# Editing a nanobody against a YlxR domain-containing protein

An aspartate sits on a helix of the target, a YlxR domain-containing protein from Bacillota, placing a negative charge beside a hydrophobic methionine and leucine.

Target sequence: MRKIPQRTCIVCGEKIDKKNLIRVVKNKEGEVFYDPTGKANGRGAYLCGSDECTEAILKKNALNRAFKMEIDEAVKLKIMDDVKNAKK

Starting nanobody: QWQLVESGGGLVQAGGSLRLSCTASGFTFSRQVIGWYRQTAGNEREWVAFILKSSNTLYADSVKGRFTISRDNAKNTVYLQMNSLKPEDTAVYYCAAVRYRRRRAKYYWGQGTPVTVSS

Every structure and binding effect here comes from a computational prediction, and none is measured. Residues are numbered sequentially along each chain, without an antibody numbering scheme.

## Trial 1: F50N

Q: Binder F50, in CDR2, rests against target L58 and L77. True or false: F50N weakens predicted binding.

A: True, by a wide margin. No reliable pose emerges, probably because a small polar amide cannot replace a ring against two leucines. F50 stays.

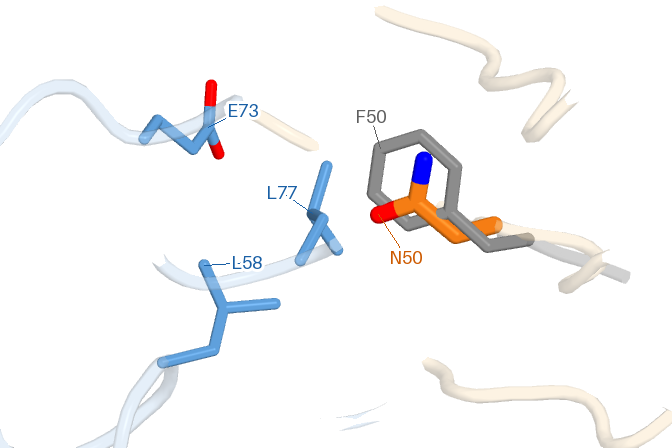
F50N, with the old side chain gray, the new one orange, and target L58, E73 and L77 blue. Only one of the repeated predictions is pictured each time, with dashes for its possible hydrogen bonds; the discussion ignores those that don't recur across predictions.

## Trial 2: Y100E

Q: Binder Y100, in CDR3, lies against target K78 and hydrogen-bonds to the backbone of A74 and K78. Is Y100E worth making?

A: Probably not; binding is predicted to fall sharply. The binder's placement becomes uncertain, suggesting that glutamate cannot stand in for the ring and its hydroxyl, even near a lysine.

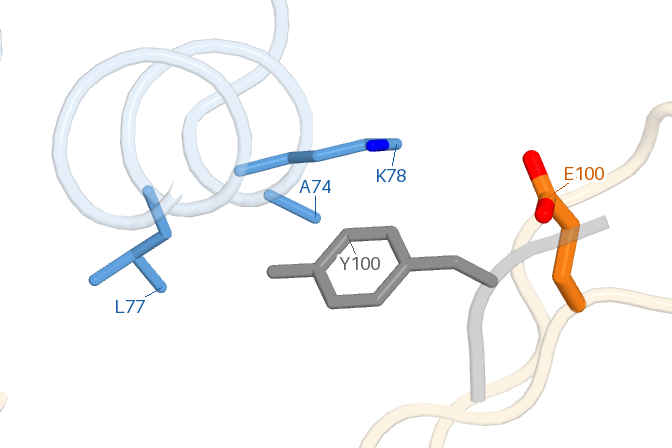
Y100E overlaid on the earlier pose, with target A74, L77 and K78.

## Trial 3: N56E

Q: Binder N56, in CDR2, touches target K84. Is N56E positive, negative or null for affinity?

A: Strongly negative, the prediction says, with no dependable pose. The contacts do not explain this, since an acid might have paired with K84.

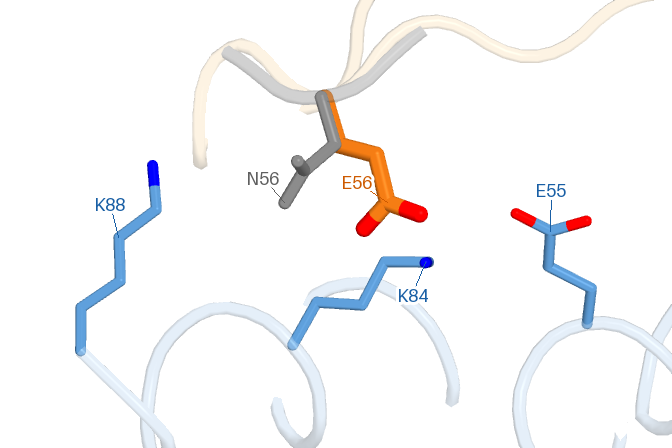
N56E overlaid on the earlier pose, with target E55, K84 and K88.

## Trial 4: L52F

Q: Binder L52, in CDR2, sits against target M80 and D81. True or false: with L52F, predicted binding falls below that of the starting design.

A: False; it is predicted to improve. F52 keeps both contacts and also reaches target L77 and K84, so the broader ring probably covers the helix better. Binder K53 gains a salt bridge to target D81, while a few contacts elsewhere drop away. L52F is carried forward.

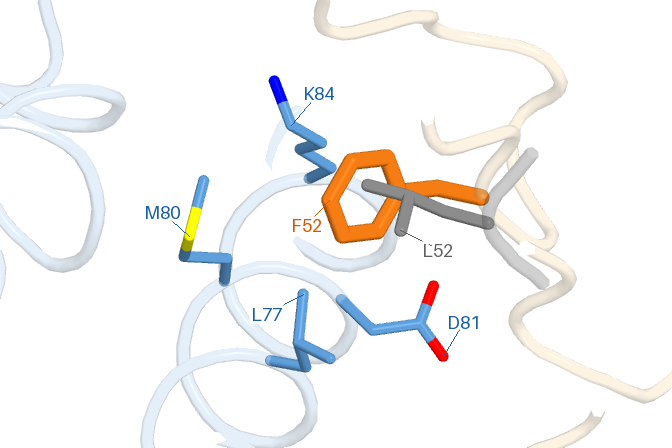
L52F with target L77, M80, D81 and K84.

## Trial 5: F50K+K53H+L58N+Y107F

Q: In CDR2, binder F50 touches target L58 and L77, binder K53 touches target N85 and pairs with D81, and binder L58 meets target E55, L58 and K59. In CDR3, Y107 hydrogen-bonds to target E73 and the A74 backbone. Is F50K+K53H+L58N+Y107F worth making?

A: Probably not; a large loss of binding is predicted, and the complex is poorly defined. Removing the F50 ring is a suspect, given trial 1, but no edit is isolated.

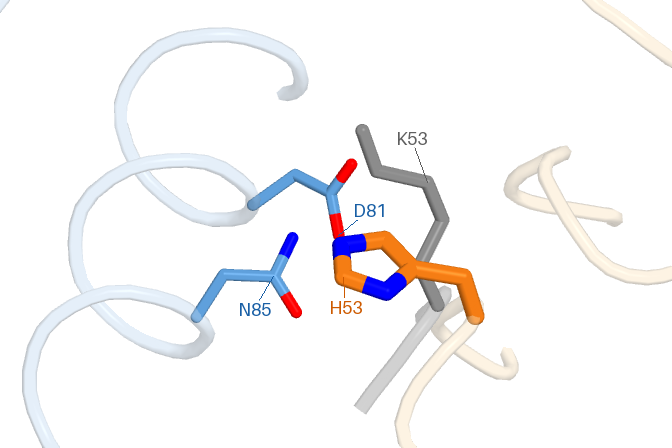
K53H overlaid on the earlier pose, with target D81 and N85.

## Trial 6: F52E

Q: Binder F52 covers target L77, M80, D81 and K84. Does F52E rate as positive, negative or null?

A: Very negative for predicted affinity. No trustworthy pose remains, plausibly because glutamate removes hydrophobic cover and brings a like charge toward D81.

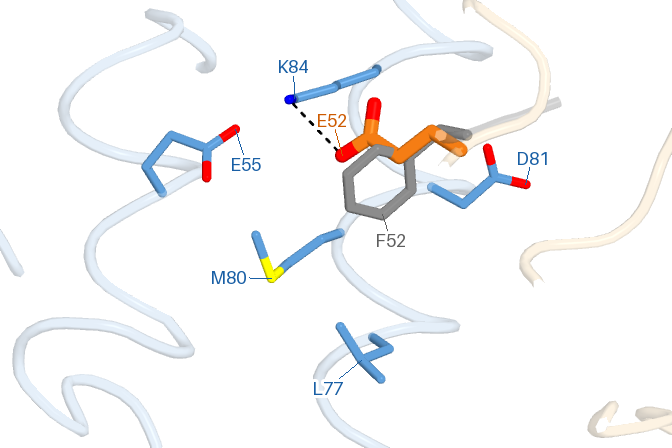
F52E with target E55, L77, M80, D81 and K84.

## Trial 7: R103Y

Q: Binder R103, in CDR3, has no consistent target partner in the best design so far. True or false: R103Y weakens predicted binding.

A: False; it is expected to bind about as well. Y103 settles against target strand residues E31 and F33, but added contact brings no clear gain. The edit is not kept.

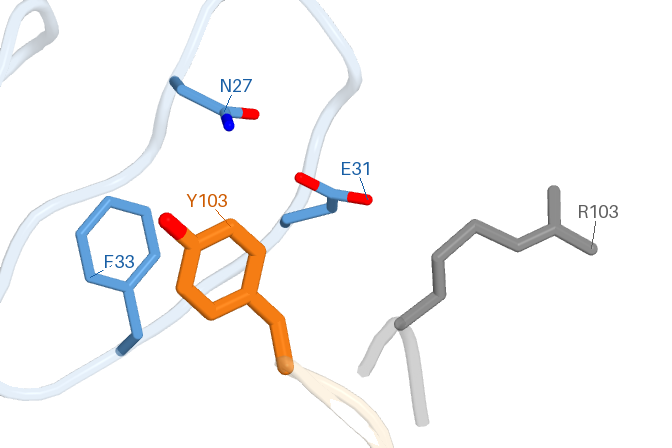
R103Y, with the old binder overlaid on the new pose, near target N27, E31 and F33.

## Trial 8: F52Y+Y59R+Y100N+Y107Q

Q: Binder F52 covers the target helix around M80, and Y59 in CDR2 makes a backbone hydrogen bond to target K59. Binder Y100 meets target A74 and K78, and binder Y107 meets target E73 and A74. Is F52Y+Y59R+Y100N+Y107Q worthwhile?

A: Probably not; modelled binding drops steeply, with no reliable placement. Three aromatic rings vanish together, which may strip away packing, though the blame cannot be divided.

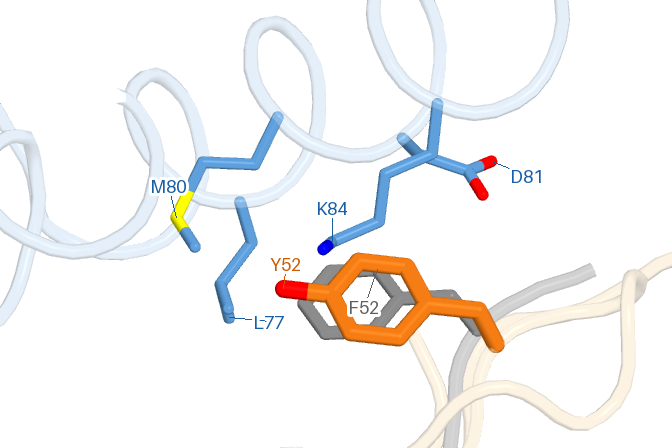
F52Y overlaid on the earlier pose, with target L77, M80, D81 and K84.

## Trial 9: V33K

Q: Binder V33, in CDR1, touches target D81. Is V33K positive, negative or null for affinity?

A: Strongly negative, by prediction. The binder adopts a different pose, with K33 against target C12, E52 and C53. A long, charged side chain may not fit the original interface, despite the nearby aspartate.

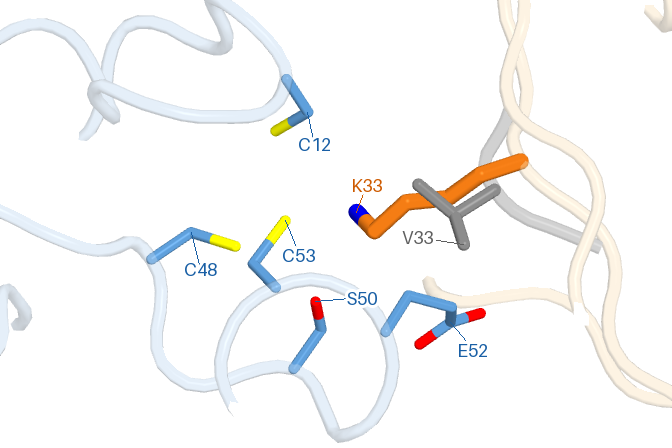
V33K, with the old binder overlaid on the new pose, near target C12, E52 and C53.

## Trial 10: V33R

Q: Binder V33 again starts against target D81. True or false: with V33R, predicted binding falls short of the best design so far.

A: True, far short. No convincing pose is found. As with lysine, there may be too little room or solvent here for a long cation.

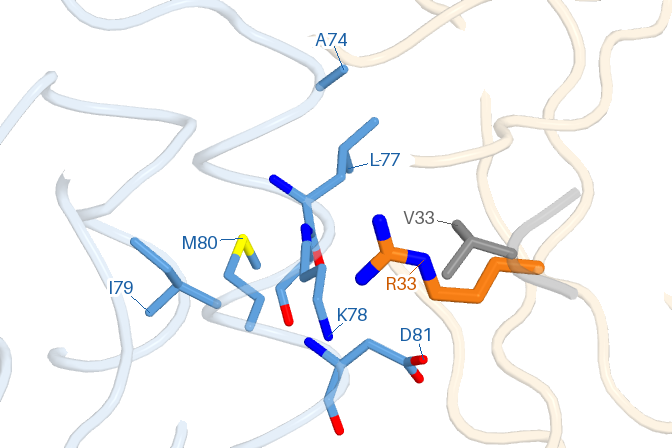
V33R overlaid on the earlier pose, with target L77, K78, M80 and D81.

## Trial 11: S54D

Q: Binder S54, in CDR2, lies against target K84. Is S54D worth making?

A: Not for binding; little change is expected. D54 only grazes target K84 and N85 and forms no salt bridge, so its charge probably faces solvent. S54 stays.

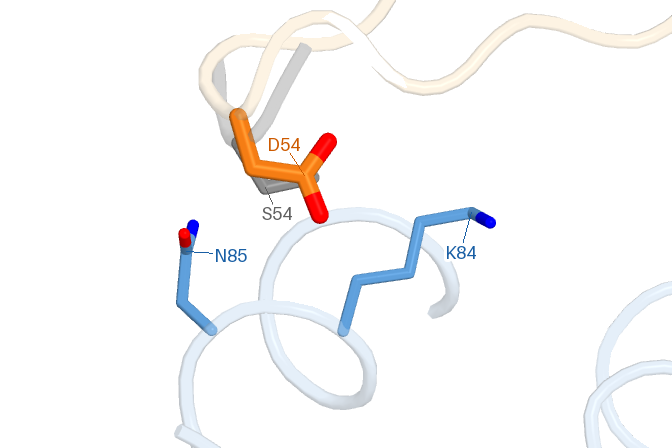
S54D with target K84 and N85.

## Trial 12: F52V

Q: Binder F52 spans target L77, M80, D81 and K84. Does F52V rate as positive, negative or null?

A: Negative, with a large predicted loss of affinity. V52 reaches only D81, and binder K53 loses its backbone hydrogen bond to that residue. Valine seems too short for the patch.

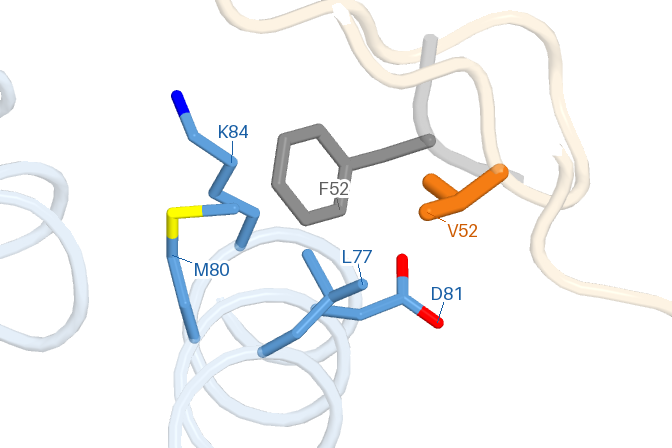
F52V with target L77, M80, D81 and K84.

## Trial 13: F52M

Q: Binder F52 lies across that same target patch. True or false: F52M lowers predicted binding.

A: True, and greatly. M52 also touches only target D81. Hydrophobic character alone appears insufficient, as a flexible chain may cover this surface less well than a flat ring.

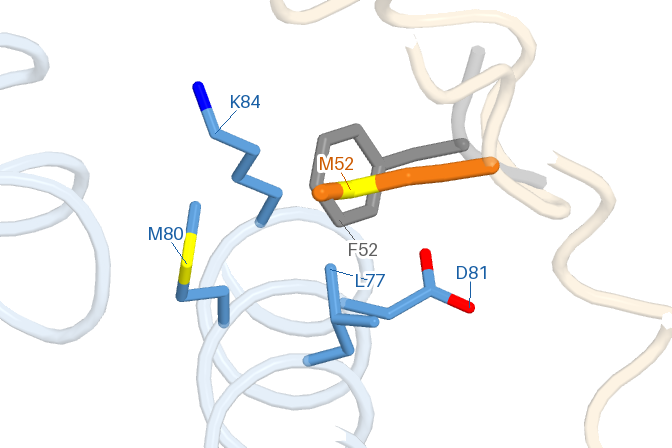
F52M with target L77, M80, D81 and K84.

## Trial 14: K53R

Q: Binder K53 touches target N85 and holds D81 through a salt bridge and a backbone hydrogen bond. Is K53R worthwhile?

A: Probably, yes. A gain in binding is predicted. R53 retains those contacts and adds a salt bridge to target D82, likely because its broad guanidinium group can span neighbouring acids. K53R joins L52F in the best design so far.

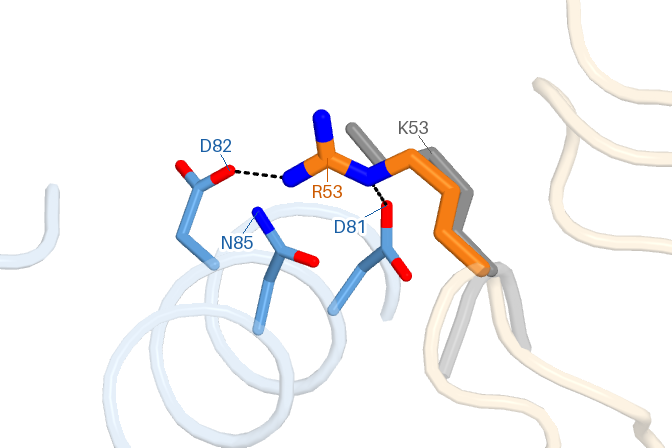
K53R with target D81, D82 and N85.

## Trial 15: R103I

Q: In the best design so far, binder R103 forms a salt bridge with target E31. Is R103I positive, negative or null?

A: Null, most likely, for predicted affinity. I103 still touches E31, and binder R102 takes up the salt bridge, which may offset the loss. The edit is not kept.

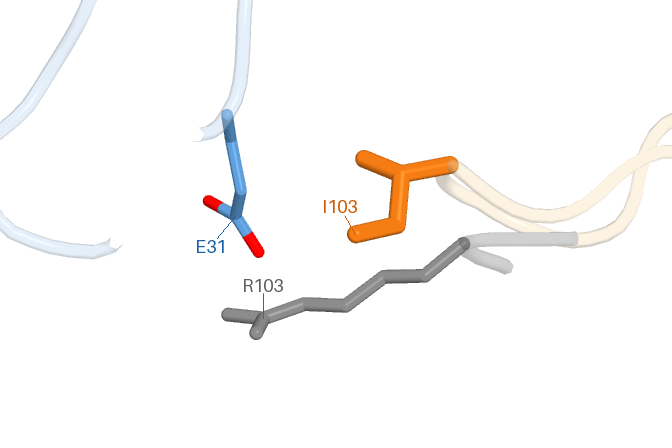
R103I with target E31.

## Trial 16: Y107A

Q: Binder Y107 rests on target A74 and hydrogen-bonds to its backbone and to E73. True or false: Y107A weakens predicted binding.

A: True; it is expected to bind less well. A107 scarcely reaches A74, and binder Y100 loses its hydrogen bonds to the target backbone while gaining one to D81. Y107 probably helps position CDR3, and it stays.

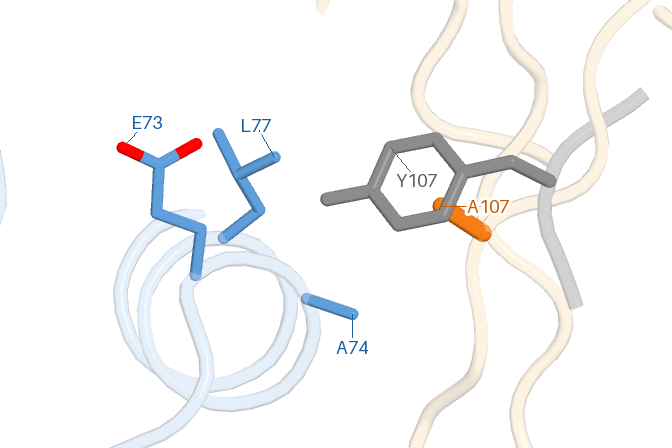
Y107A with target E73, A74 and L77.

## Trial 17: V33L+N56D+V98L+R103Y

Q: Binder V33 touches target D81, and binder N56 touches target K84. In CDR3, V98 just brushes target A74 and L77, while R103 pairs with target E31. Is V33L+N56D+V98L+R103Y worth making?

A: Probably, yes; stronger binding is predicted. L33 reaches target L77 as well as D81, and L98 packs against A74 and L77, although binder F52 loses touch with L77. D56 forms a salt bridge with target K84 despite the like charge of target D51 nearby, and Y103 lies on target E31 and F33.

The leucines may fill gaps, and aspartate may fit where the longer glutamate did not. No single edit can be credited, though R103Y alone changed little earlier. All four are carried forward.

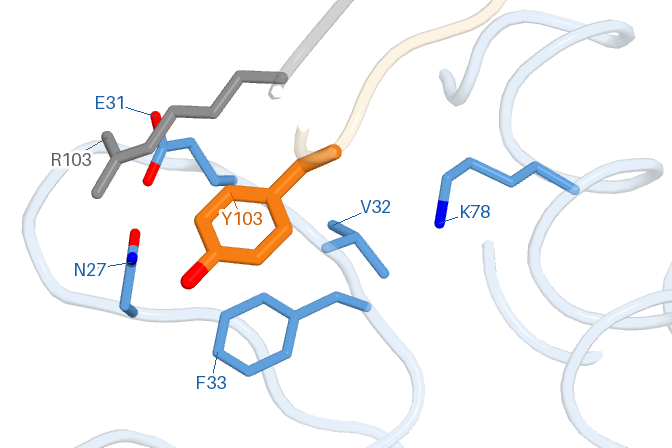
R103Y, with the old binder overlaid on the new pose, near target N27, E31, V32, F33 and K78.

## Trial 18: L33H+F52W+S54T+L98M

Q: Binder L33 touches target L77 and D81, and binder F52 covers target M80, D81 and K84. Binder S54 meets target K84 and K88, and binder L98 meets target A74 and L77. Is L33H+F52W+S54T+L98M positive, negative or null?

A: Strongly negative for computed affinity. H33 and W52 both hydrogen-bond to D81, but binder R53 loses its packing and backbone hydrogen bond there. H33 misses L77, T54 has no lasting contact, and M98 keeps the same partners. The new rings may crowd D81, though the effects cannot be separated. None is kept.

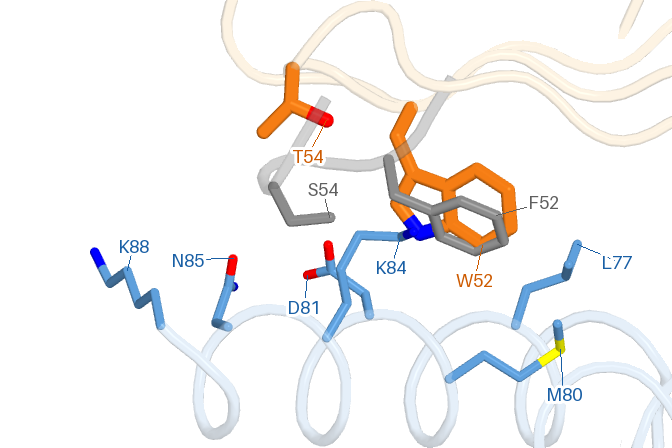
F52W+S54T with target L77, M80, D81, K84, N85 and K88.

## The resulting design: V33L+L52F+K53R+N56D+V98L+R103Y

The overall best comes from trial 17 and is predicted to bind far better than the starting nanobody, with a confidently modelled interface.

Final sequence: QWQLVESGGGLVQAGGSLRLSCTASGFTFSRQLIGWYRQTAGNEREWVAFIFRSSDTLYADSVKGRFTISRDNAKNTVYLQMNSLKPEDTAVYYCAALRYRRYRAKYYWGQGTPVTVSS

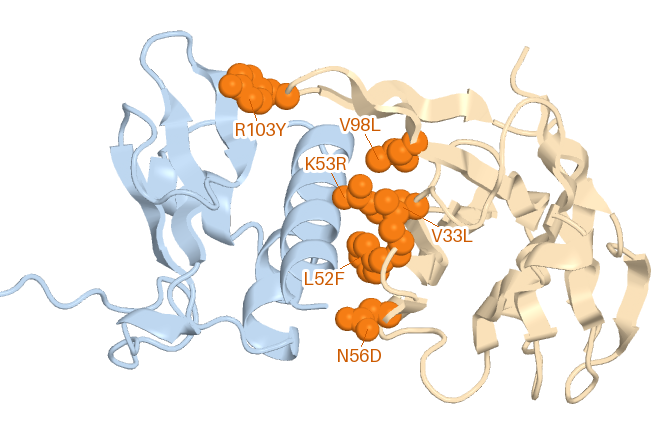
The whole final complex, with the target pale blue, the binder pale orange, and side chains that differ from the start as orange spheres.

## What this target wants from a binder

The predictions favor hydrophobic cover along the target helix from A74 to K84, edged with polar partners. Binder F50 covers target L58 and L77, while phenylalanine is the best residue tried at binder position 52. Arginine at 53 pairs with target D81 and D82, and tyrosines at 100 and 107 supply both packing and hydrogen bonds. Leucines at 33 and 98 and aspartate at 56 are supported only as part of a combination. Binder position 103 tolerates varied side chains, and 54 accepts aspartate.

The predictions argue against swapping the rings at binder positions 50, 52, 100 and 107 for small or charged side chains, and against methionine at 52, lysine or arginine at 33, and glutamate at 56. An opposite charge nearby on the target is not enough to justify an edit: the side chain apparently has to fit as well.